Side-chain substitutions in a minibinder against a Hymenobacter STAS/SEC14 protein

The target was a STAS/SEC14 domain-containing protein from Hymenobacter.

Target sequence: MNHFSSPYLTIDYLAEPRILVGRWWRSVMPFELHRGYAALLNAAVSRRCRFWLVDLSTRAGGVDAADVQWMLSDFFPQLPARLKRPAYLAYLMAPHQLAGVLANPGIPALTYFDGRPYRIERFTTQADALEWLQHCRQQDARARRRKTAPQ

Starting binder sequence: SIDDFSADELEREIERLTKKLEKALRRAERAIRNADGDGPSGFDLRSRARQIRQLLHVLAYALRSLKQNPGDSAVQAFIRAIFRVVREFLR

Modelled complex:
């Protein structure tokens, strides 16, 4: 059974390839945004899943800078505290949504996230998003082995 | 300066940047074929090709927006912001 379903967000866990999927179906009010991302994080904690596909592509509207600011200040900082290890979030966007993100000075470039205990990346196809998440899983596993290797 | 571009100049700049990205994409695709890559360099090349394709889609959207509303100052400002991103990517 899915952990959360509403008119604006569905959350599914895919056991193969062990990915949490959040699909946003429309623009939302702040209380819906906050509740939806809380549900996403609760599902991720329950499943011990650090590899997320966040699909915005079916929403009609663009990315709201105020929503991004809340995520930067309030949501993303919860990831290391709740998940304990790095999280990898692949955002799936339509071209008009990506254009709006790139043109909006209120939304930081991805280099803003360099060095953080989580990774954000943007995609216009699901195949590319899934390939990136699989690569991240491989690199994360290699980094863990190197930290525990003799010598 | 792109800040002074007319609608016609904006359209020509979209076309110019599109051609530069298409050339960069062909180079990246050729490099991917030559790398025979399931290694780290192959993934990096595929990531660059992906970024180029994304920017091409963004420019196509920008062109459609300009053609629908050529005199709209908000549309023009949006397109100039896109130019800055694409130009930085190509540097």
């Amino acid at each position: 059974m899915n952990h959360f379903s509403s008119p604006y967000l569905t959350i599914d866990y895919l056991a193969e390839p062990r990915i949490l999927v959040g699909r946003w179906w429309r623009s939302v009010m702040p209380f819906e945004l906050h509740r939806g991302y809380a549900a996403l994080l609760n599902a991720a904690v329950s499943r011990r899943c650090r590899f997320w596909l966040v699909d915005l592509s079916t929403r009609a509207g663009g990315v709201d800078a105020a929503d991004v600011q809340w995520m930067l200040s309030d949501f993303f900082p919860q990831l290391p505290a709740r998940l304990k290890r790095p999280a990898y979030l692949a955002y799936l966007m339509a071209p008009h949504q990506l254009a709006g993100v790139l043109a909006n000075p209120g939304i930081p470039a991805l280099t803003y996230f360099d060095g953080r205990p989580y990774r954000i990346e943007r995609f216009t196809t699901q195949a590319d998003a899934l390939e990136w998440l699989q690569h991240c899983r491989q690199q994360d596993a290699r980094a863990r082995r190197r930290k525990t290797a003799p010598q | 300066s792109i800040d002074d571009f007319s609608a016609d100049e904006l359209e020509r700049e979209i076309e110019r940047l599109t051609k530069k990205l298409e050339k960069a994409l062909r180079r990246a695709e050729r490099a991917i074929r030559n790398a025979d890559g399931d290694g780290p360099s192959g993934f990096d090349l595929r990531s660059r090709a992906r970024q180029i394709r994304q920017l091409l889609h963004v420019l196509a959207y920008a062109l459609r927006s300009l053609k629908q509303n050529p005199g709209d100052s908000a549309v023009q400002a949006f397109i100039r912001a896109i130019f800055r991103v694409v130009r930085e990517f190509l540097r």

All structures and outcomes described here were computed, not measured, with each design judged at its predicted interface.

The first design made the substitution R53Q in the binder's second helix, where the arginine only grazed target D128. Compared with the starting binder, R53Q was predicted to bind worse. The glutamine found no steady partner on the target. Losing a positive charge near the aspartate may have mattered even though direct contact was slight. The starting sequence remained the working design.

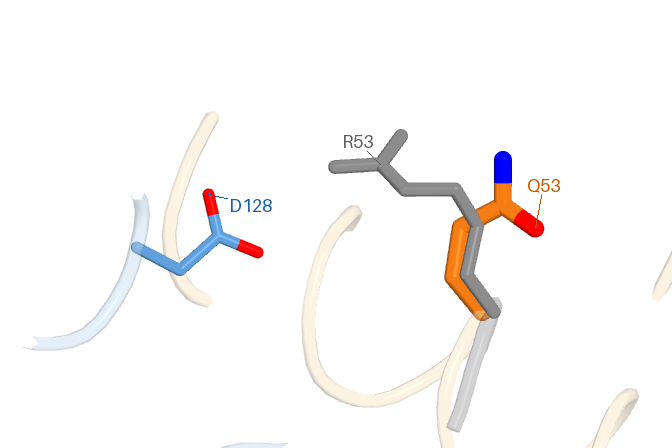
R53Q beside target D128, with the old side chain in gray, the new one in orange and target residues in blue. Here and below, any dashes link polar atoms that lie close in one sampled model; the description keeps to bonds found in a majority of the models.

R50K changed an arginine one turn earlier, which formed a salt bridge with target E121, hydrogen-bonded to the backbone of R122 and lay against F123 and D128. When this substitution was made, predicted binding went down, and it was set aside. Lysine kept only the D128 contact. Binder R53 and H57 gained polar links to target D128 and T124, while binder F43 and I82 lost touch with target W132 and A103. Positive charge alone apparently could not replace the arginine's broad contact.

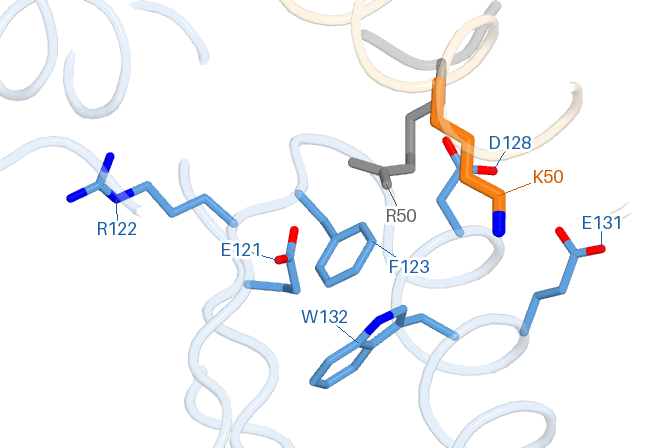
R50K among target E121, R122, F123 and D128.

Y61L replaced a tyrosine farther along the second helix that rested on target H96 and A99. Carrying Y61L, the modelled complex appeared less stable than that of the working design. Leucine merely brushed target P95 and A99, and added packing between binder R50 and target E121 did not compensate. A branched side chain probably covered this patch less well than a flat ring, and the tyrosine stayed.

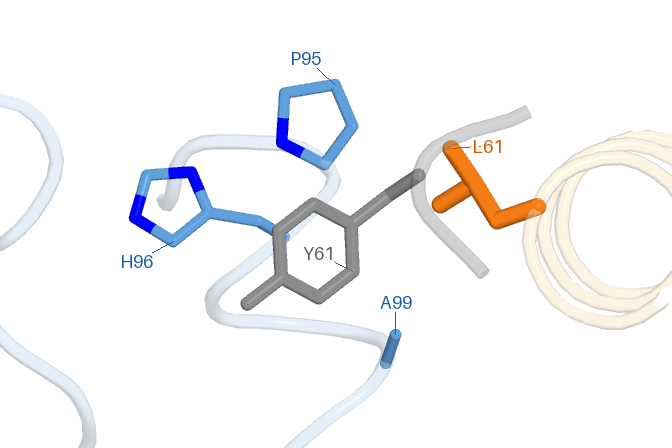
Y61L facing target P95, H96 and A99.

R50Y put an aromatic ring in place of the arginine that engaged target E121, R122, F123 and D128. Swapped into the working design, it boosted predicted binding. The tyrosine lay against target F123, D128, E131 and W132 and hydrogen-bonded to E131. Binder R46 exchanged its salt bridge with E131 for packing and a hydrogen bond with target H135, binder F43 reached target C136, and binder I82 lost target A103. A ring with a polar tip seems to have suited this aromatic and acidic patch better than either flexible cation. The R50Y variant became the working design.

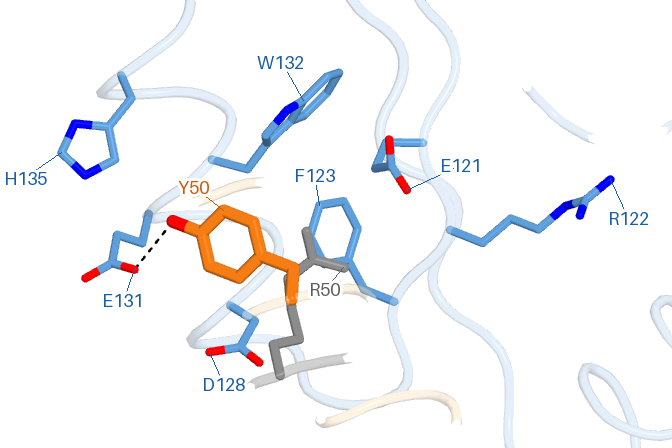
R50Y with target E121, F123, D128, E131, W132 and H135.

L55V shortened a second-helix leucine that made only glancing contact with target L102. The variant's predicted affinity was far lower than that of the working design, and it was dropped. Valine had no lasting contact with the target, but so small a loss hardly explained so large an effect. Valine is less favorable in helices than leucine and may have disturbed the binder's own packing.

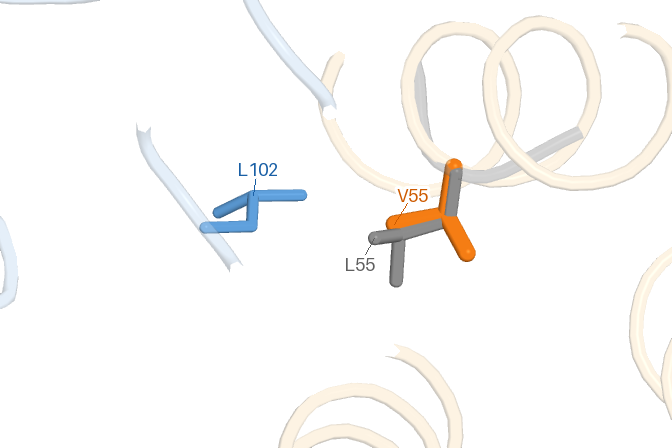
L55V near target L102.

S47R lengthened a second-helix serine that lightly touched target W132. What it produced was essentially unaltered predicted binding. The arginine formed a salt bridge with target E121, and binder D38 gained a hydrogen bond to target H135. The cost of ordering and desolvating a long charged side chain may have cancelled these gains. The serine was retained.

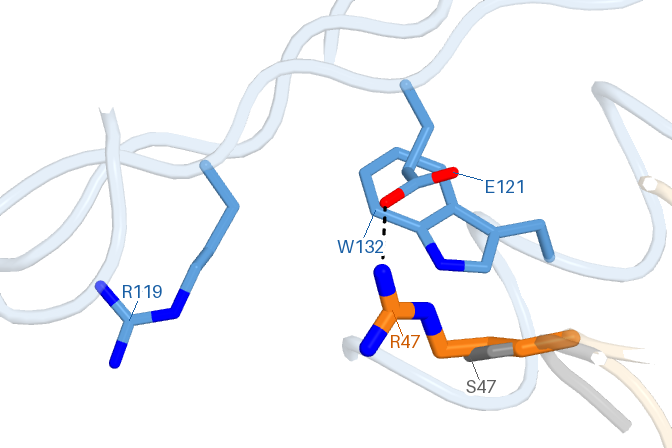
S47R with target R119, E121 and W132.

I82L, in the binder's third helix, altered an isoleucine that sat against target A99. Relative to the working design, it was predicted to bind about equally well. Leucine kept A99 and also reached target L102, suggesting that either hydrophobic isomer could serve here. The substitution was not carried forward.

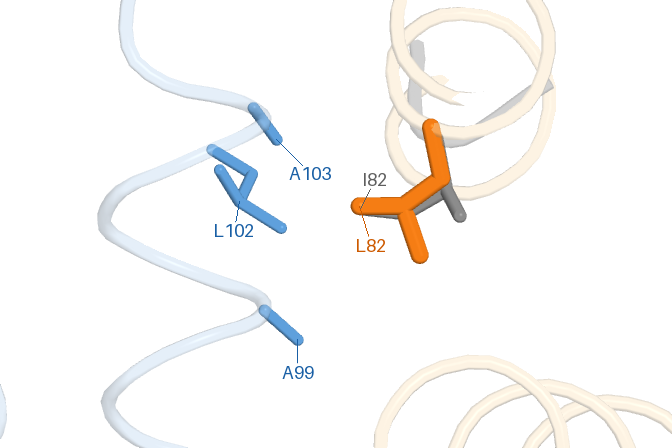
I82L opposite target A99, L102 and A103.

Y61F removed the hydroxyl from the binder tyrosine lying on target H96 and A99. With this substitution made, predicted binding stayed about where it was. Phenylalanine preserved the same contacts, which implied that the ring did the useful work and the hydroxyl added little. The working design kept its tyrosine.

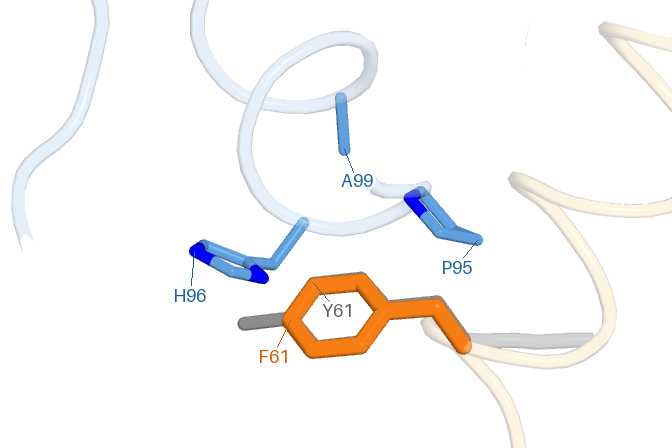
Y61F beside target P95, H96 and A99.

Y61T replaced that same ring, still against target H96 and A99, with a small polar side chain. With threonine in place, the predicted complex appeared far less stable than the working design's, and the substitution was rejected. The H96 contact survived, but A99 was lost. Together with the leucine and phenylalanine designs, this pointed to a need for a broad aromatic face spanning adjacent turns of the target helix.

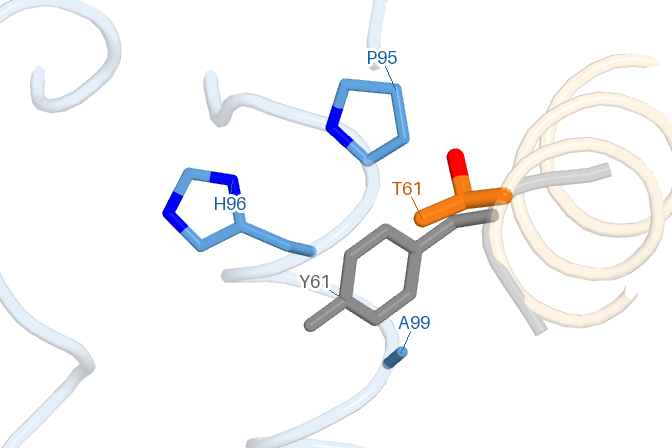
Y61T with target P95, H96 and A99.

H57M changed a second-helix histidine that pressed against target P95 and T124 and hydrogen-bonded to the latter. Introduced into the working design, it severely impaired predicted binding. Methionine still touched T124 but lost both P95 and the hydrogen bond, and a new backbone hydrogen bond between binder D38 and target R142 did not make up the difference. Histidine, which was kept, probably fitted because it combined a compact ring with a polar nitrogen.

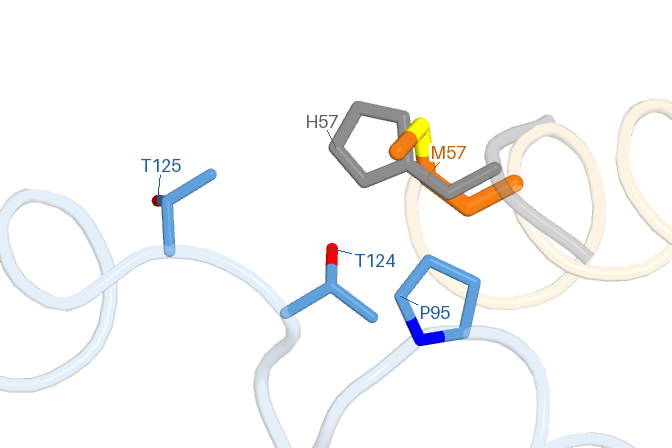
H57M near target P95, T124 and T125.

G39Q added a side chain near the start of the second helix, where the glycine scarcely met target Q139. The computed affinity of this variant was similar to the working design's. Glutamine only skimmed target R142, so the position probably lay too far toward the rim to contribute much. Glycine remained.

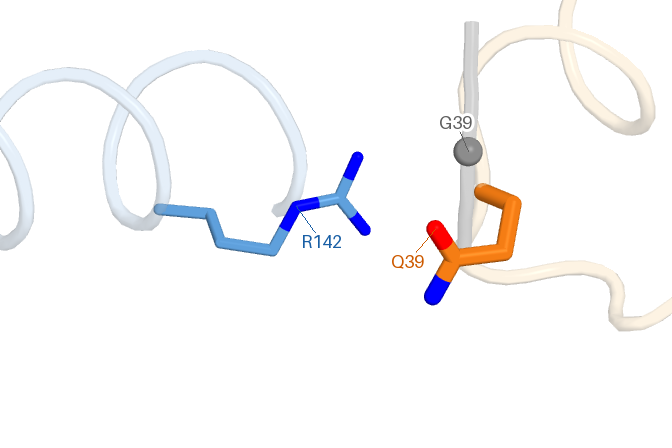
G39Q near target R142.

D38N neutralized a binder loop aspartate that formed a salt bridge with target R142. The result was predicted binding of much the same strength. A backbone hydrogen bond to R142 took the place of the salt bridge, suggesting that this charge pair, presumably exposed to water, was worth little. The working design was unchanged.

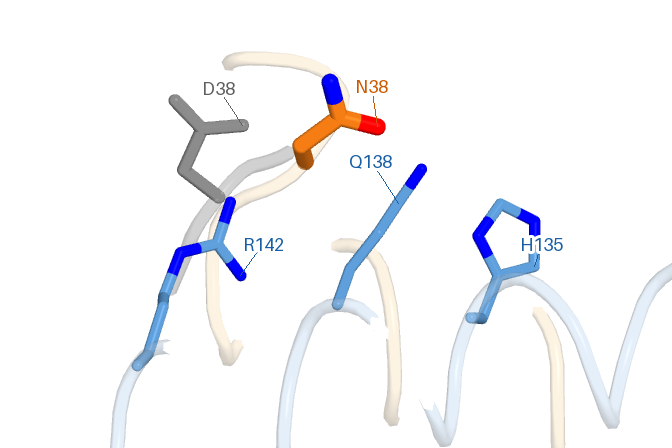
D38N with target H135, Q138 and R142.

Q54D altered a glutamine in the middle of the second helix that lay against target L98, R122 and F123 and hydrogen-bonded to the R122 backbone. Against the working design, Q54D was predicted to bind far worse. Aspartate kept L98 and F123 but left R122, instead contacting target T124 and hydrogen-bonding to its backbone and side chain. Unlike glutamine, a charged aspartate side chain cannot donate a hydrogen bond, and placing its charge beside hydrophobic residues was probably costly. The glutamine stayed.

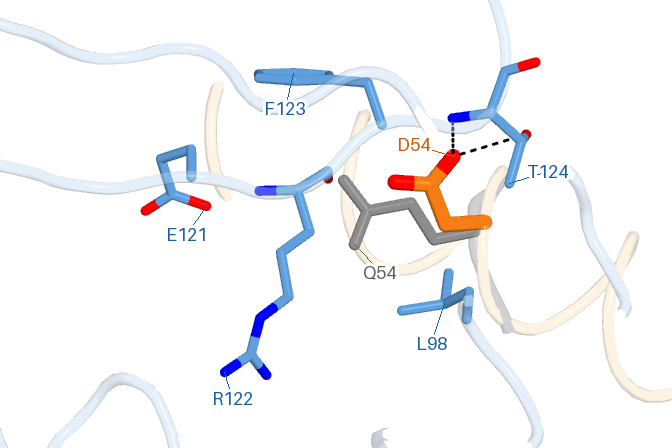
Q54D among target L98, R122, F123 and T124.

R53A truncated the binder arginine that, in the working design, now formed a salt bridge with target D128. When it was made, predicted binding fell steeply. The alanine was modelled against target L102 and A103, a different part of the surface, and binder R46 lost its hydrogen bond to target H135. This shift in pose, along with the earlier R53Q result, suggested that the charge pair helped hold the helix in register. Arginine was retained.

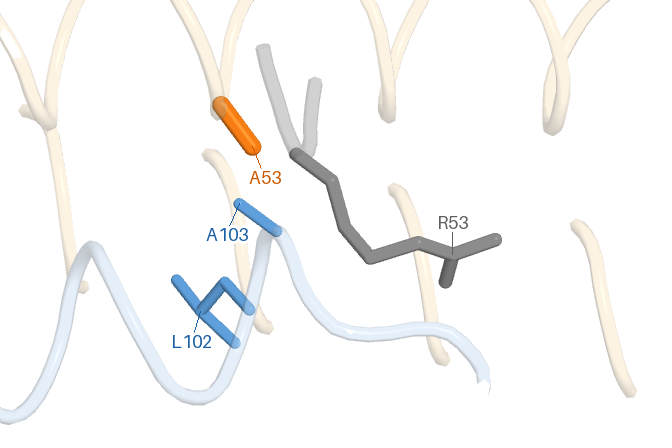
R53A with target L102 and A103, the old binder laid onto the new pose.

F78L reduced a third-helix phenylalanine that rested on target A99 and A103. Bearing F78L, the modelled complex appeared more stable than that of the working design. Leucine touched only A99, and binder I82 lost its own contact with that residue, so the contacts did not explain the gain. The smaller side chain may have let the helices settle more comfortably. F78L joined R50Y in the working design.

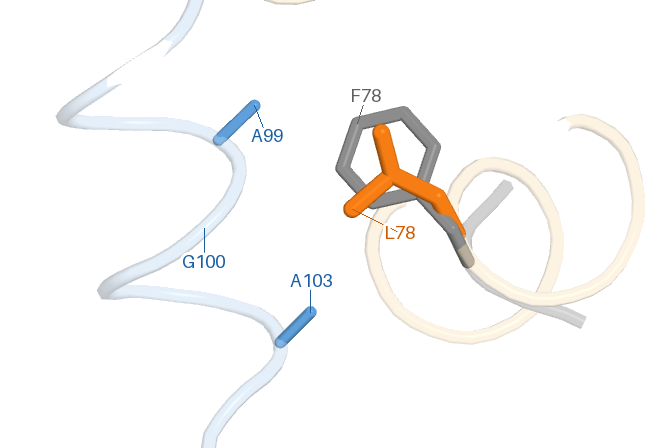
F78L opposite target A99, G100 and A103.

H57L placed leucine where the binder histidine still contacted target P95 and hydrogen-bonded to T124. Put into the working design, it greatly weakened predicted binding and was discarded. Like methionine, leucine touched T124 without the hydrogen bond or the P95 contact. The agreement between these designs strengthened the inference that hydrophobic bulk could not stand in for the polar ring.

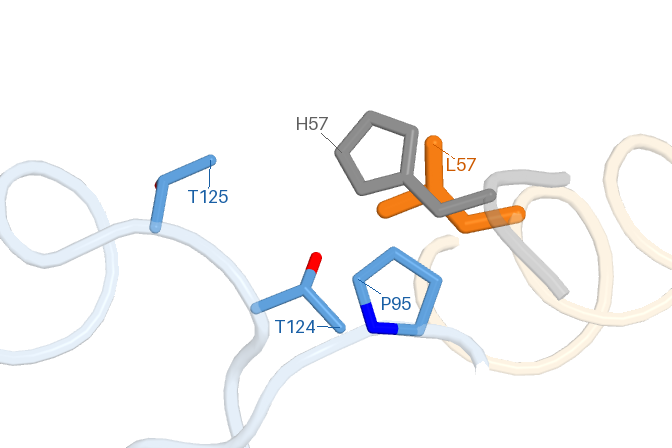
H57L beside target P95, T124 and T125.

F43N replaced a second-helix phenylalanine spread across target W132, H135, C136 and Q139. This variant's predicted affinity was close to that of the working design. Asparagine made only faint contact with H135 and Q139, and the contacts gave no clear reason why the loss was tolerated. The ring may have contributed less than its footprint suggested, although it was left in place.

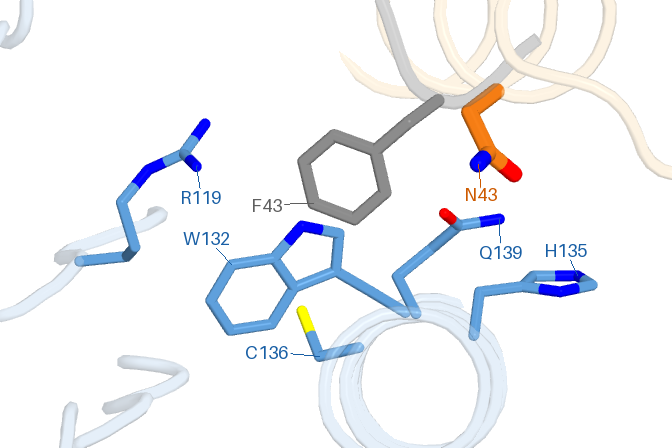
F43N with target W132, H135, C136 and Q139.

D38G removed the side chain of the binder loop aspartate, which in this working design only grazed target R142. What it produced was no appreciable change in predicted binding. Glycine made a backbone hydrogen bond to R142, as asparagine had, so the side chain seemed dispensable. The substitution was not adopted.

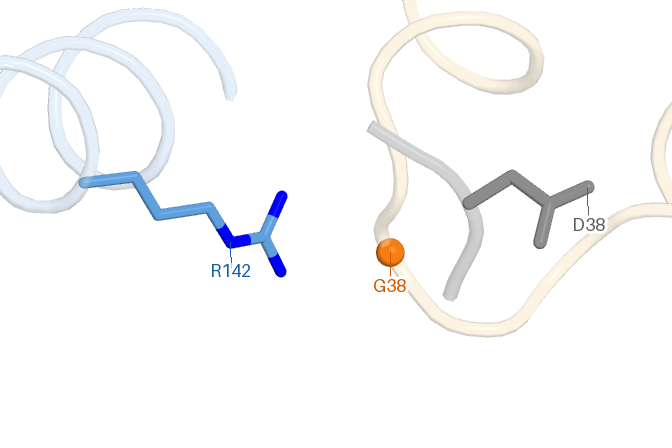
D38G near target R142, the old binder laid onto the new pose.

The best design overall was R50Y+F78L, which had a confidently modelled interface and was predicted to bind far better than the starting binder.

Final binder sequence: SIDDFSADELEREIERLTKKLEKALRRAERAIRNADGDGPSGFDLRSRAYQIRQLLHVLAYALRSLKQNPGDSAVQALIRAIFRVVREFLR

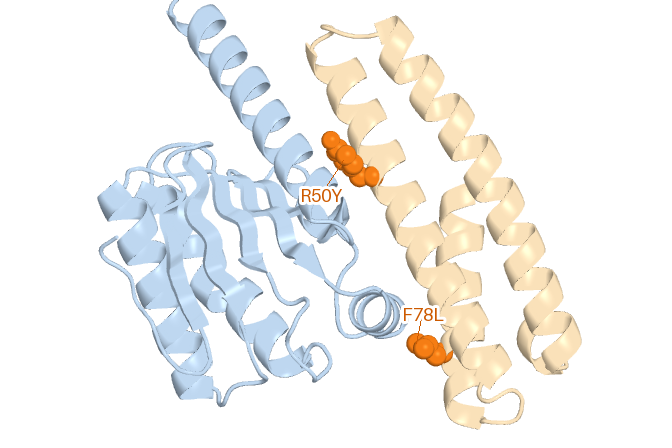
The whole final complex, with the target in pale blue, the binder in pale orange and side chains that differ from the start as orange spheres.

For this target, the predictions favored an interface carried mainly by the binder's second helix. At position 50 they preferred tyrosine to arginine or lysine, with its ring against target F123 and W132 and a hydrogen bond to E131. They favored arginine at 53 opposite target D128, glutamine at 54 reaching the backbone of target R122, histidine at 57 between target P95 and T124, and an aromatic ring at 61 over target H96 and A99. Leucine was preferred to valine at 55 despite its slight contact.

Binder V58, L78, A81 and V85 covered the hydrophobic face formed by target L98, A99, L102 and A103. Of these positions only 78 was varied, and there leucine was favored over phenylalanine. The substitutions tried at binder positions 38, 39, 43, 47 and 82 made little predicted difference, even when a salt bridge came or went. The changes to avoid, by these predictions, were removing the charge at 53, placing a short acid at 54, shortening 55 to valine, making 57 purely hydrophobic and giving up the ring at 61.